# A nanobody against the YcgL domain protein BFR57_06410

The target is BFR57_06410, a YcgL domain-containing protein from Idiomarinaceae, possibly represented here by a single domain. The binder is a 125-residue nanobody. All structures and binding outcomes are computed, not measured.

Target sequence: MLCDVFKSSKKSDTYLYLPLGSEFDELPEALVNHFGTPQKIMTINLDKRDQLARISVEELKQHLVEPGYYLQLPPQQESML

Starting nanobody: QVQLVESGGGVVQPGRSLRLSCAASGSTLKIIVMGWYRQAPGKQRELVASINIDTGRKNYADSVKGRFTISRDNSKNTMYLQMNSLKPEDTAVYYCYAKAYIEISDDVVERFDYWGQGTQVTVSS

This is the structural model for those sequences.
């Protein structure tokens, strides 16, 4: 499974993970408005790793299936969604 | 080098059903999205339905939700669009669509879009 990673234009140290082929405008309107203009920073092959810095690949894949994205907030913030 | 061949279009009365098929062939590229677009005379091409191959997630235009169903048969490399409760406003040329990719290196992916030639769907009394 391949994954695109985007950086938020509005929120510091805030990243969005999408499955390859998913479009940013398919996401909930509130998230799109809050995140701002996305800047794609990389593509990751999740089959080549077991762990990312703050989440396991297994857990990330679960989020990419449902709800279809993973929002990573700055450290020490509680999850907003 | 992905080839997409649509079939199943035709002329039907309002309230009837049609099933479109799209067969993909000719390439070892990995397909990541398959879907359907349509274009009515004088209108821009619009997304009807899509499926992400890796996640299985489906996306539908609001105008077709609850009436149209996208599905895929992995064994035949074929995608389907079941169109129920057809309306005159569904009249359009329907295009099969695919996104494919190739991994060039560890962090570099090249993406390709492929289109079918289209099949006419006409809903008329």
């Amino acid at each position: 499974m391949l994954c695109d990673v985007f950086k938020s234009s509005k929120k510091s140290d805030t990243y969005l993970y999408l499955p390859l082929g998913s479009e940013f405008d398919e996401l909930p309107e509130a998230l799109v408005n809050h995140f701002g203009t996305p800047q794609k920073i990389m593509t990751i092959n999740l089959d080549k790793r077991d762990q990312l810095a703050r989440i396991s690949v297994e857990e990330l894949k679960q989020h990419l299936v449902e709800p279809g994205y993973y929002l990573q907030l700055p450290p020490q913030q509680e999850s907003m969604l | 080098q992905v080839q997409l061949v649509e079939s199943g279009g035709g002329v039907v009365q309002p309230g009837r059903s049609l099933r479109l098929s799209c067969a993909a062939s000719g390439s070892t590229l990995k397909i990541i999205v398959m879907g359907w677009y349509r274009q009515a005379p004088g209108k821009q091409r619009e997304l009807v339905a899509s499926i992400n191959i890796d996640t299985g997630r489906k996306n539908y235009a609001d105008s077709v939700k609850g009436r149209f169903t996208i599905s895929r048969d992995n064994s035949k490399n074929t995608m389907y669009l079941q169109m129920n409760s057809l309306k005159p406003e569904d009249t359009a040329v329907y295009y099969c669509y695919a996104k494919a990719y190739i991994e060039i290196s560890d962090d570099v992916v090249e993406r390709f879009d492929y289109w079918g030639q289209g099949t006419q769907v006409t809903v008329s009394s």

Numbering runs sequentially along each chain rather than by an antibody scheme. Target residues are marked as such; all others are the nanobody's.

In the starting model, CDR1 rests on the target's L20 and G21. CDR2 reaches the target's M1, P19, L20, E26 and V65–G68 loop. CDR3 covers the target's L2 and L20 and forms salt bridges with its D4, E23 and K48. Each mutant is made from, and compared with, the working design, meaning the best so far.

## Around the target's N-terminus and the CDR2 face

D54 lies against target M1, and Y101 against target L2 and L20. Does D54->N with Y101->E enhance binding? No, predicted binding falls sharply, and no reliable pose emerges. A charge between two leucines is a plausible cause, though the substitutions are not tested separately.

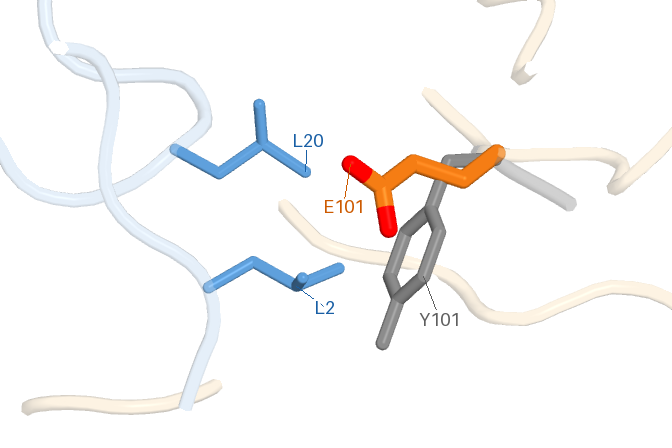
Y101->E is laid onto the starting pose near target L2 and L20, with the old side chain gray, the new one orange and target residues blue. Dashes in these pictures mark polar contacts in a single prediction; some don't hold up in repeat predictions, and the text doesn't count them.

How does D54->Q, at that same contact with target M1, affect affinity? Predicted affinity increases, and this mutant becomes the working design. Glutamine keeps the contact and adds a hydrogen bond to the target's L2 backbone, probably thanks to its longer reach and amide donor. The gain comes even though E103 loses its bonds to target N45 and K48.

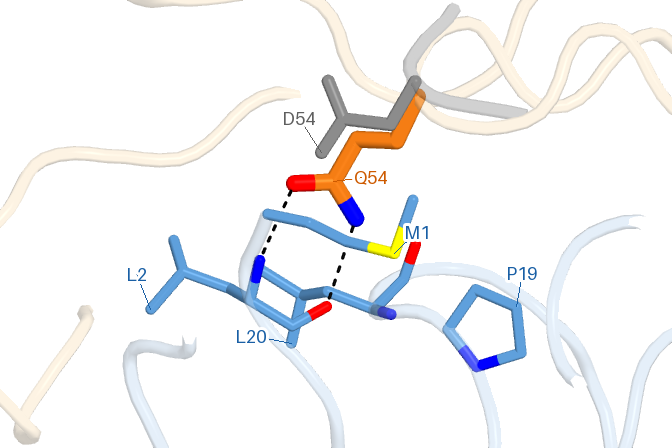
D54->Q is shown with target M1, L2, P19 and L20.

T55 touches target M1, P19 and V65, while N59 touches target E26. Is T55->M with N59->K an upgrade? No, a predicted downgrade. Methionine also reaches target L64, and lysine pairs with target E23 and D25, but R57 loses bonds to target E66 and P67. The longer side chains may unsettle their neighbor.

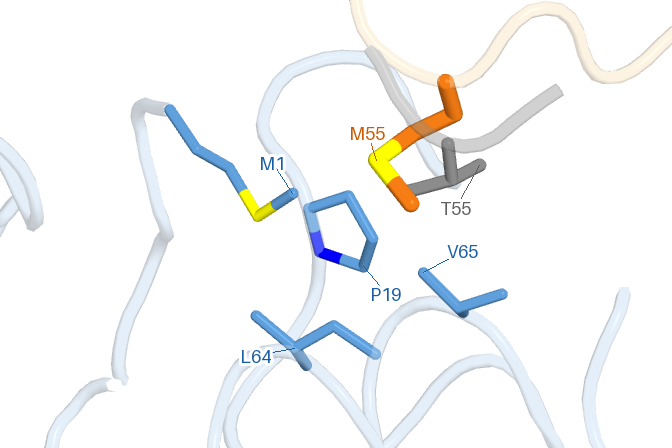
T55->M is shown with target M1, P19, L64 and V65.

Q54 touches target M1 and bonds to the target's L2 backbone. Is Q54->Y a help, a hindrance or neither? A hindrance, the model predicts. Tyrosine contacts both residues but gives up the hydrogen bond, which packing apparently cannot replace.

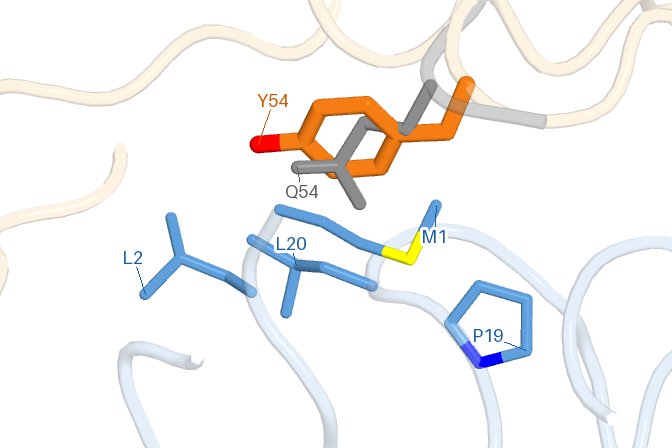
Q54->Y is shown with target M1, L2, P19 and L20.

## The target's strands and neighboring loops

In CDR3, E103 only grazes target N45. R111 forms a salt bridge with target D4, bonds to target T43 and touches target L20, with the like charge of target K40 nearby. Does E103->F with R111->N enhance binding? No, computed binding weakens. Phenylalanine settles against target L2 and N45, but asparagine barely reaches target L20. Losing arginine's polar contacts may outweigh the new packing.

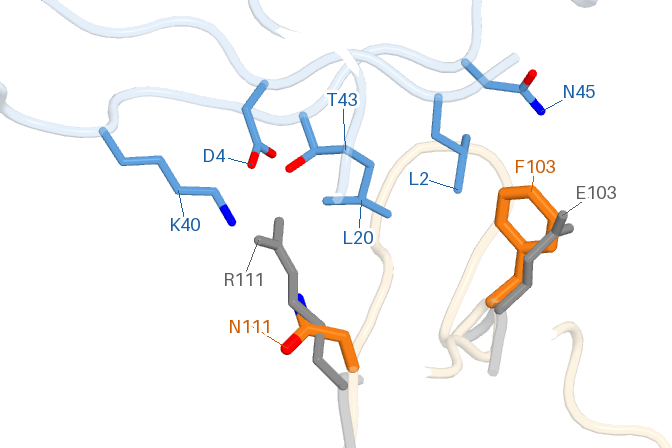
R111->N and E103->F are shown with target L2, D4, L20, K40, T43 and N45.

N52 hydrogen-bonds to the target's L20 backbone and S22, and R111 pairs with target D4. What does N52->Y with R111->K do to affinity? Predicted affinity drops steeply, leaving no dependable pose. Lysine keeps the charge, so a bulky ring in asparagine's close-fitting site is a suspect, though either substitution could contribute.

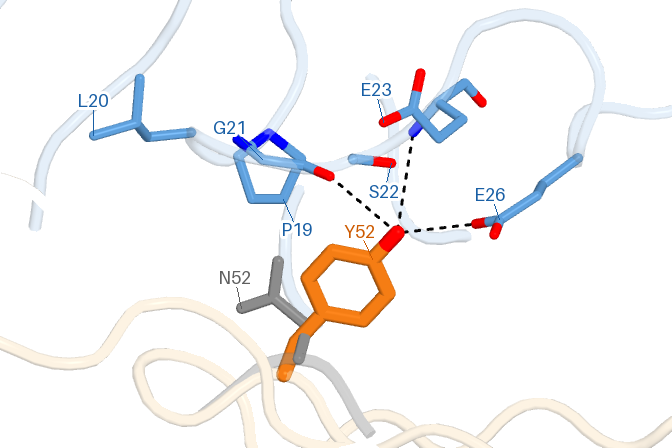
N52->Y is shown with target P19, L20, G21, S22, E23 and E26.

V33 rests on target G21. R57 lies along the target's V65–G68 loop, bonding to its backbone and pairing with its E66. Is V33->E with R57->S an upgrade? No, a large predicted downgrade, with the binder's placement uncertain. Serine probably cannot span that loop, and glutamate brings negative charge toward an already acidic region.

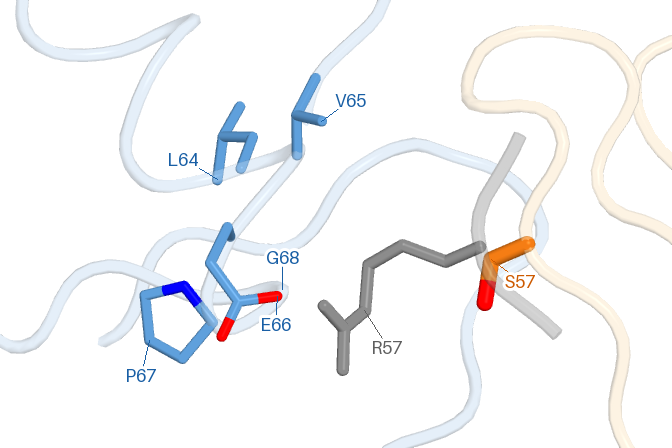
R57->S is shown with target L64, V65, E66, P67 and G68.

Q54 holds the target's L2 backbone, while E103 skims target N45. What is the verdict on Q54->V with E103->Y? A major predicted hindrance, with no trustworthy pose. Valine has no side-chain donor to replace glutamine's bond, but tyrosine's share in the loss is unknown.

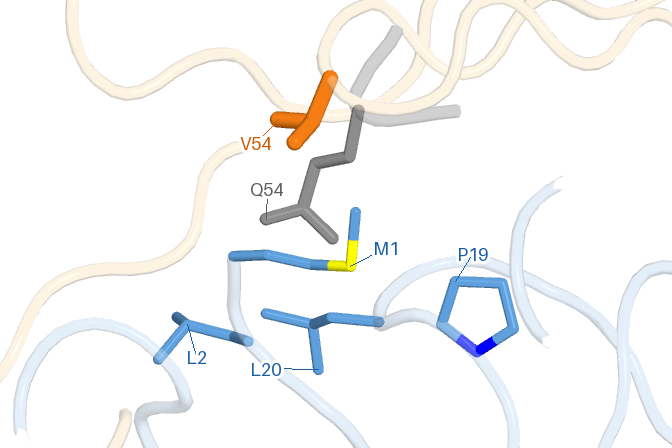
Q54->V is shown with target M1, L2, P19 and L20.

I32 leans on target L20, and E103 has its faint contact with target N45. Does I32->W with E103->Q enhance binding? No, modelled binding is far weaker, and the complex has no convincing pose. Tryptophan may be too large for this spot, although its effect is not isolated.

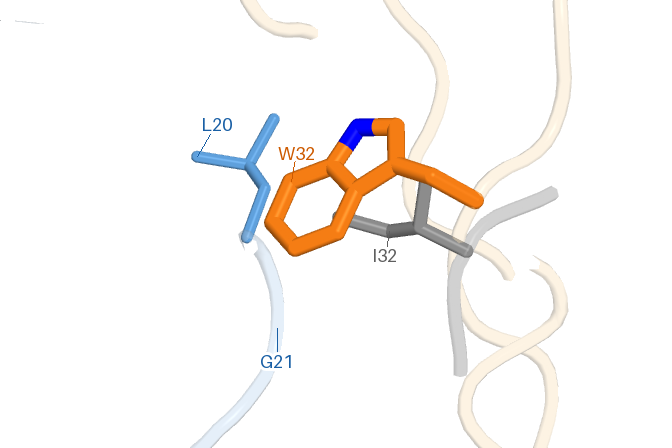
I32->W is shown with target L20 and G21.

## The charged rim and the contacts it surrounds

N59 touches target E26, and R111 bonds to target D4 and T43. How does N59->D with R111->L affect affinity? Predicted affinity decreases. Aspartate puts a like charge beside target E26, while leucine keeps only the packing on target L20. Both changes plausibly worsen the electrostatic match.

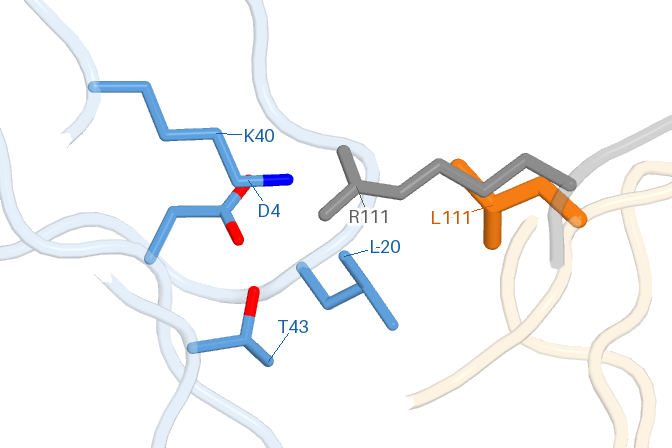
R111->L is shown with target D4, L20, K40 and T43.

Q54 meets target M1 and L2, and N59 meets target E26. Is Q54->I with N59->K an upgrade? No, the prediction is a severe downgrade, without a credible pose. Isoleucine cannot make glutamine's hydrogen bond. Lysine has now appeared in two weaker mutants, though never alone.

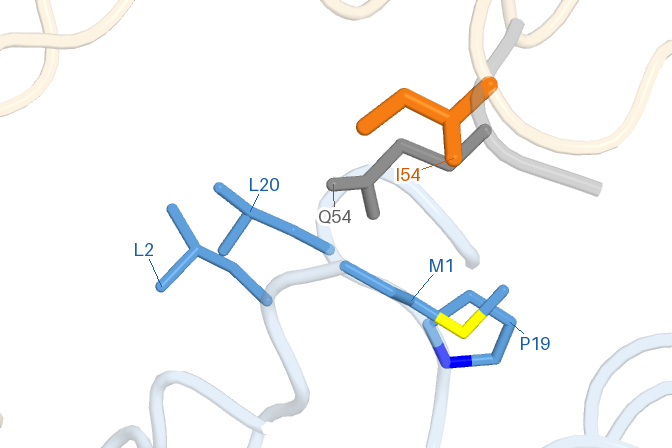
Q54->I is shown with target M1, L2, P19 and L20.

K99 forms a salt bridge with target E23, while E103 brushes target N45. Does K99->L with E103->D help, hinder or do neither? It hinders greatly in the model, which finds no reliable pose. Removing the positive partner of target E23 seems a likelier cause than shortening a marginal glutamate.

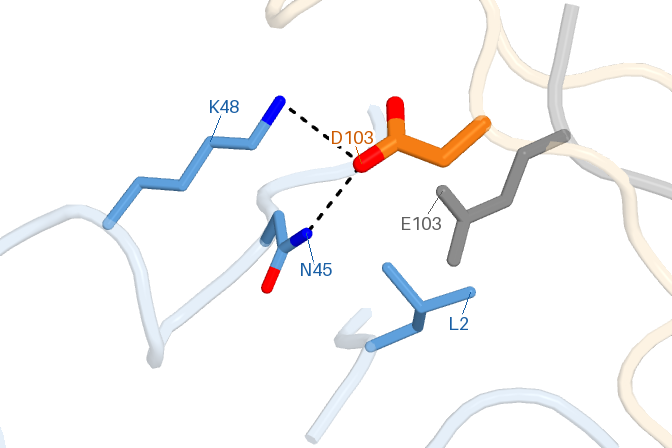
E103->D is shown with target L2, N45 and K48.

Q54 bonds to the target's L2 backbone. D106 pairs with target K48 and uses its own backbone to bond to target N45. Does Q54->F with D106->T enhance binding? No, it is predicted to reduce binding. Phenylalanine contacts target M1, L2 and L20, but threonine hardly reaches target K48. The added packing apparently fails to repay the lost polar bonds.

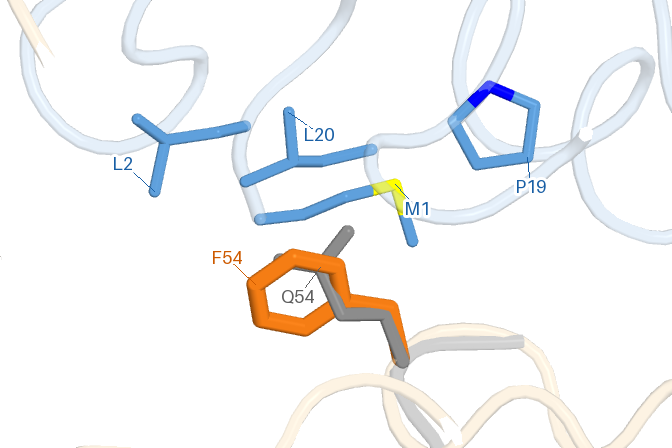
Q54->F is shown with target M1, L2, P19 and L20.

## The surface around target L20

I32 sits against target L20. What effect does I32->E have on affinity? Computed affinity falls sharply. Glutamate keeps that contact and even bonds to the target's G21 backbone, while R111 loses its bond to target T43. The contacts hardly explain so large a drop; partly burying a charge may be the cost.

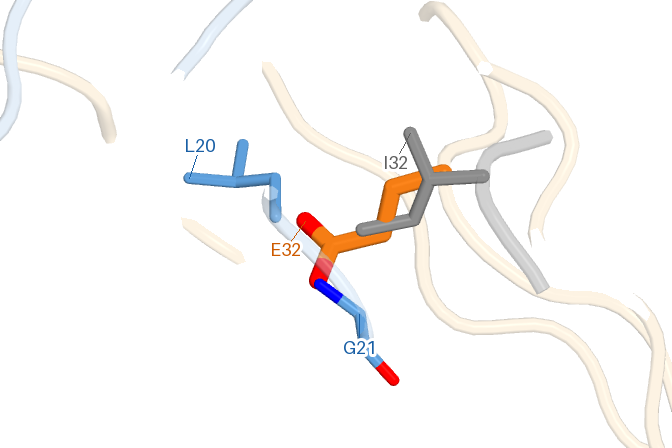
I32->E is shown with target L20 and G21.

D107 bonds to the target's N45 backbone and pairs with target R49, while R111 engages target D4, L20 and T43. Is D107->E with R111->S an upgrade? No, a predicted downgrade. Glutamate merely skims target T43, and serine makes no lasting contact. Two salt bridges vanish at these positions, and D107->E suggests that keeping a charge need not preserve its geometry.

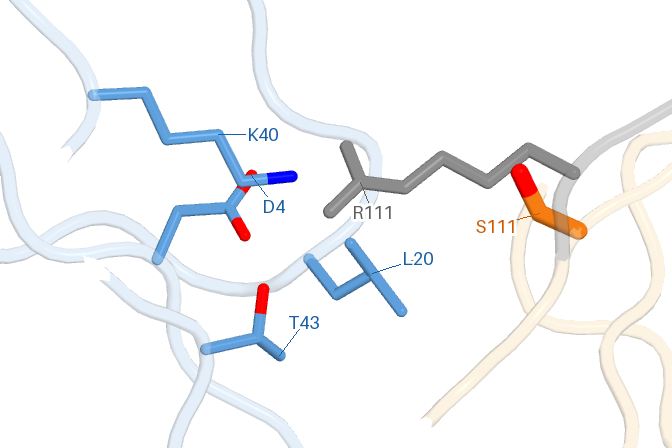
R111->S is shown with target D4, L20, K40 and T43.

Y101 spans target L2 and L20. What is the verdict on Y101->W? A predicted hindrance. Tryptophan keeps target L2 but loses target L20, suggesting that the larger ring fits this pair of leucines less well.

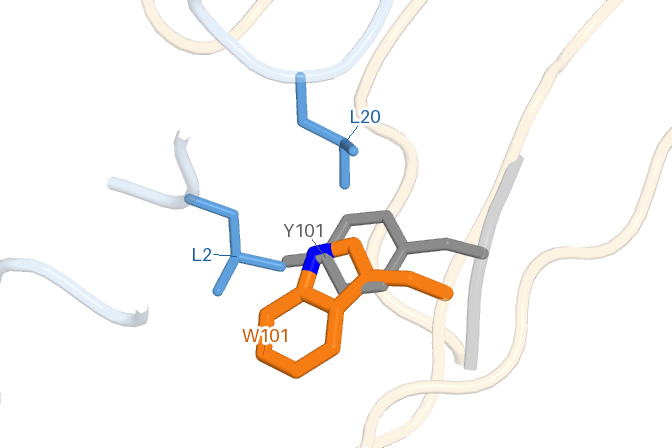
Y101->W is shown with target L2 and L20.

Does Y101->H, at the same contact with the target's two leucines, enhance binding? No, modelled binding weakens. Histidine touches both, but its smaller, more polar ring probably covers them less effectively. R57 and D107 also lose contacts elsewhere.

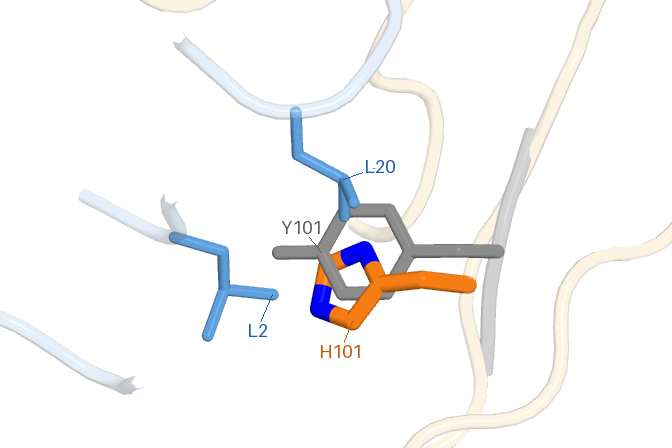
Y101->H is shown with target L2 and L20.

## CDR2 and CDR1 along the target's L20–E26 stretch

I53 has no lasting target contact, and N59 touches target E26. How does I53->L with N59->H affect affinity? Predicted affinity increases, and both substitutions enter the working design. Leucine stays off the target, histidine touches target E26, and K99 regains a bond to the target's G21 backbone. These small differences do not reveal which substitution helps.

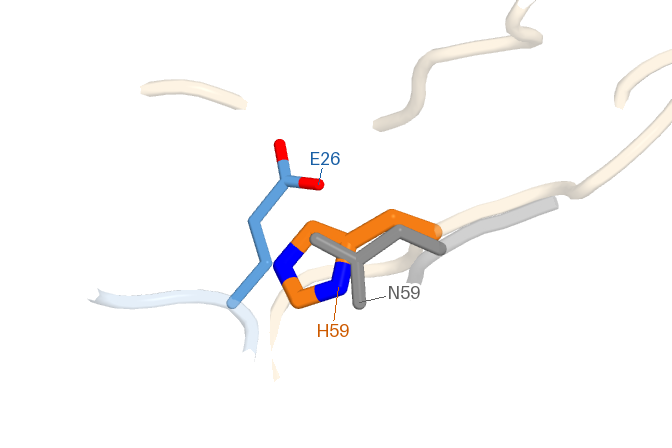
N59->H is shown with target E26.

I32 and V33 rest on target L20 and G21, respectively. Is I32->G with V33->G an upgrade? Yes, a large predicted upgrade, and both are kept. The glycines scarcely touch the target, yet framework residue Y37 now hydrogen-bonds to target E23 and D25, while R57 lets go of target V65. Removing two side chains may let the nanobody reseat with its framework closer, although neither glycine is tested alone.

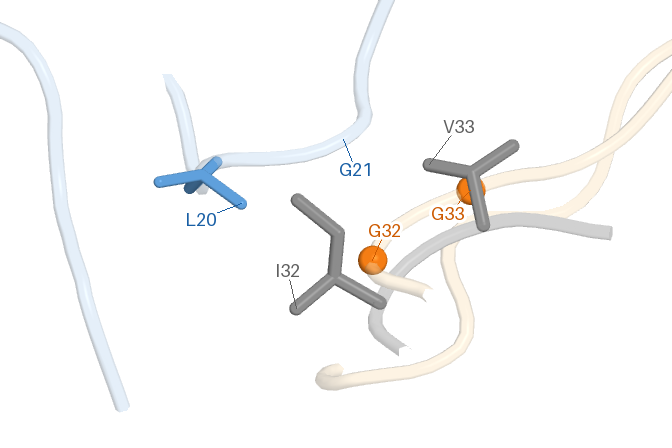
I32->G and V33->G are shown with target L20 and G21.

## What this target wants from a binder

The best design carries I32->G, V33->G, I53->L, D54->Q and N59->H. It is predicted to bind far better than the starting nanobody, with a confidently modelled interface.

Final nanobody: QVQLVESGGGVVQPGRSLRLSCAASGSTLKIGGMGWYRQAPGKQRELVASINLQTGRKHYADSVKGRFTISRDNSKNTMYLQMNSLKPEDTAVYYCYAKAYIEISDDVVERFDYWGQGTQVTVSS

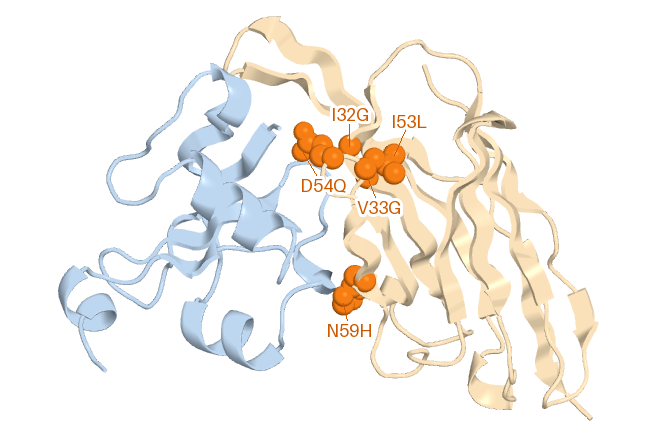
The final complex shows the target in pale blue, the nanobody in pale orange and side chains that differ from the start as orange spheres.

The predictions favor a hydrophobic patch ringed by well-placed polar bonds. Y101 and V109 cover target L2 and L20, with tyrosine preferred over tryptophan or histidine at 101. Glutamine suits position 54, where it bonds to the backbone of both target leucines in the final model. N52 and T55 fit alongside target P19.

Around that patch, the favored design pairs R57 with target E66, K99 with target E23, R111 with target D4, D106 with target K48 and D107 with target R49. Every mutant replacing one of these scores lower in the model, though each also carries a second substitution. Glycines at 32 and 33 appear to leave room for the framework, where Y37, L47 and S50 join CDR2's H59 against the target's acidic E23, D25 and E26.

The predictions argue against negative charge or, less certainly, bulk at 32, against rings or branched hydrophobic side chains at 54, and against trading a polar bond for extra packing.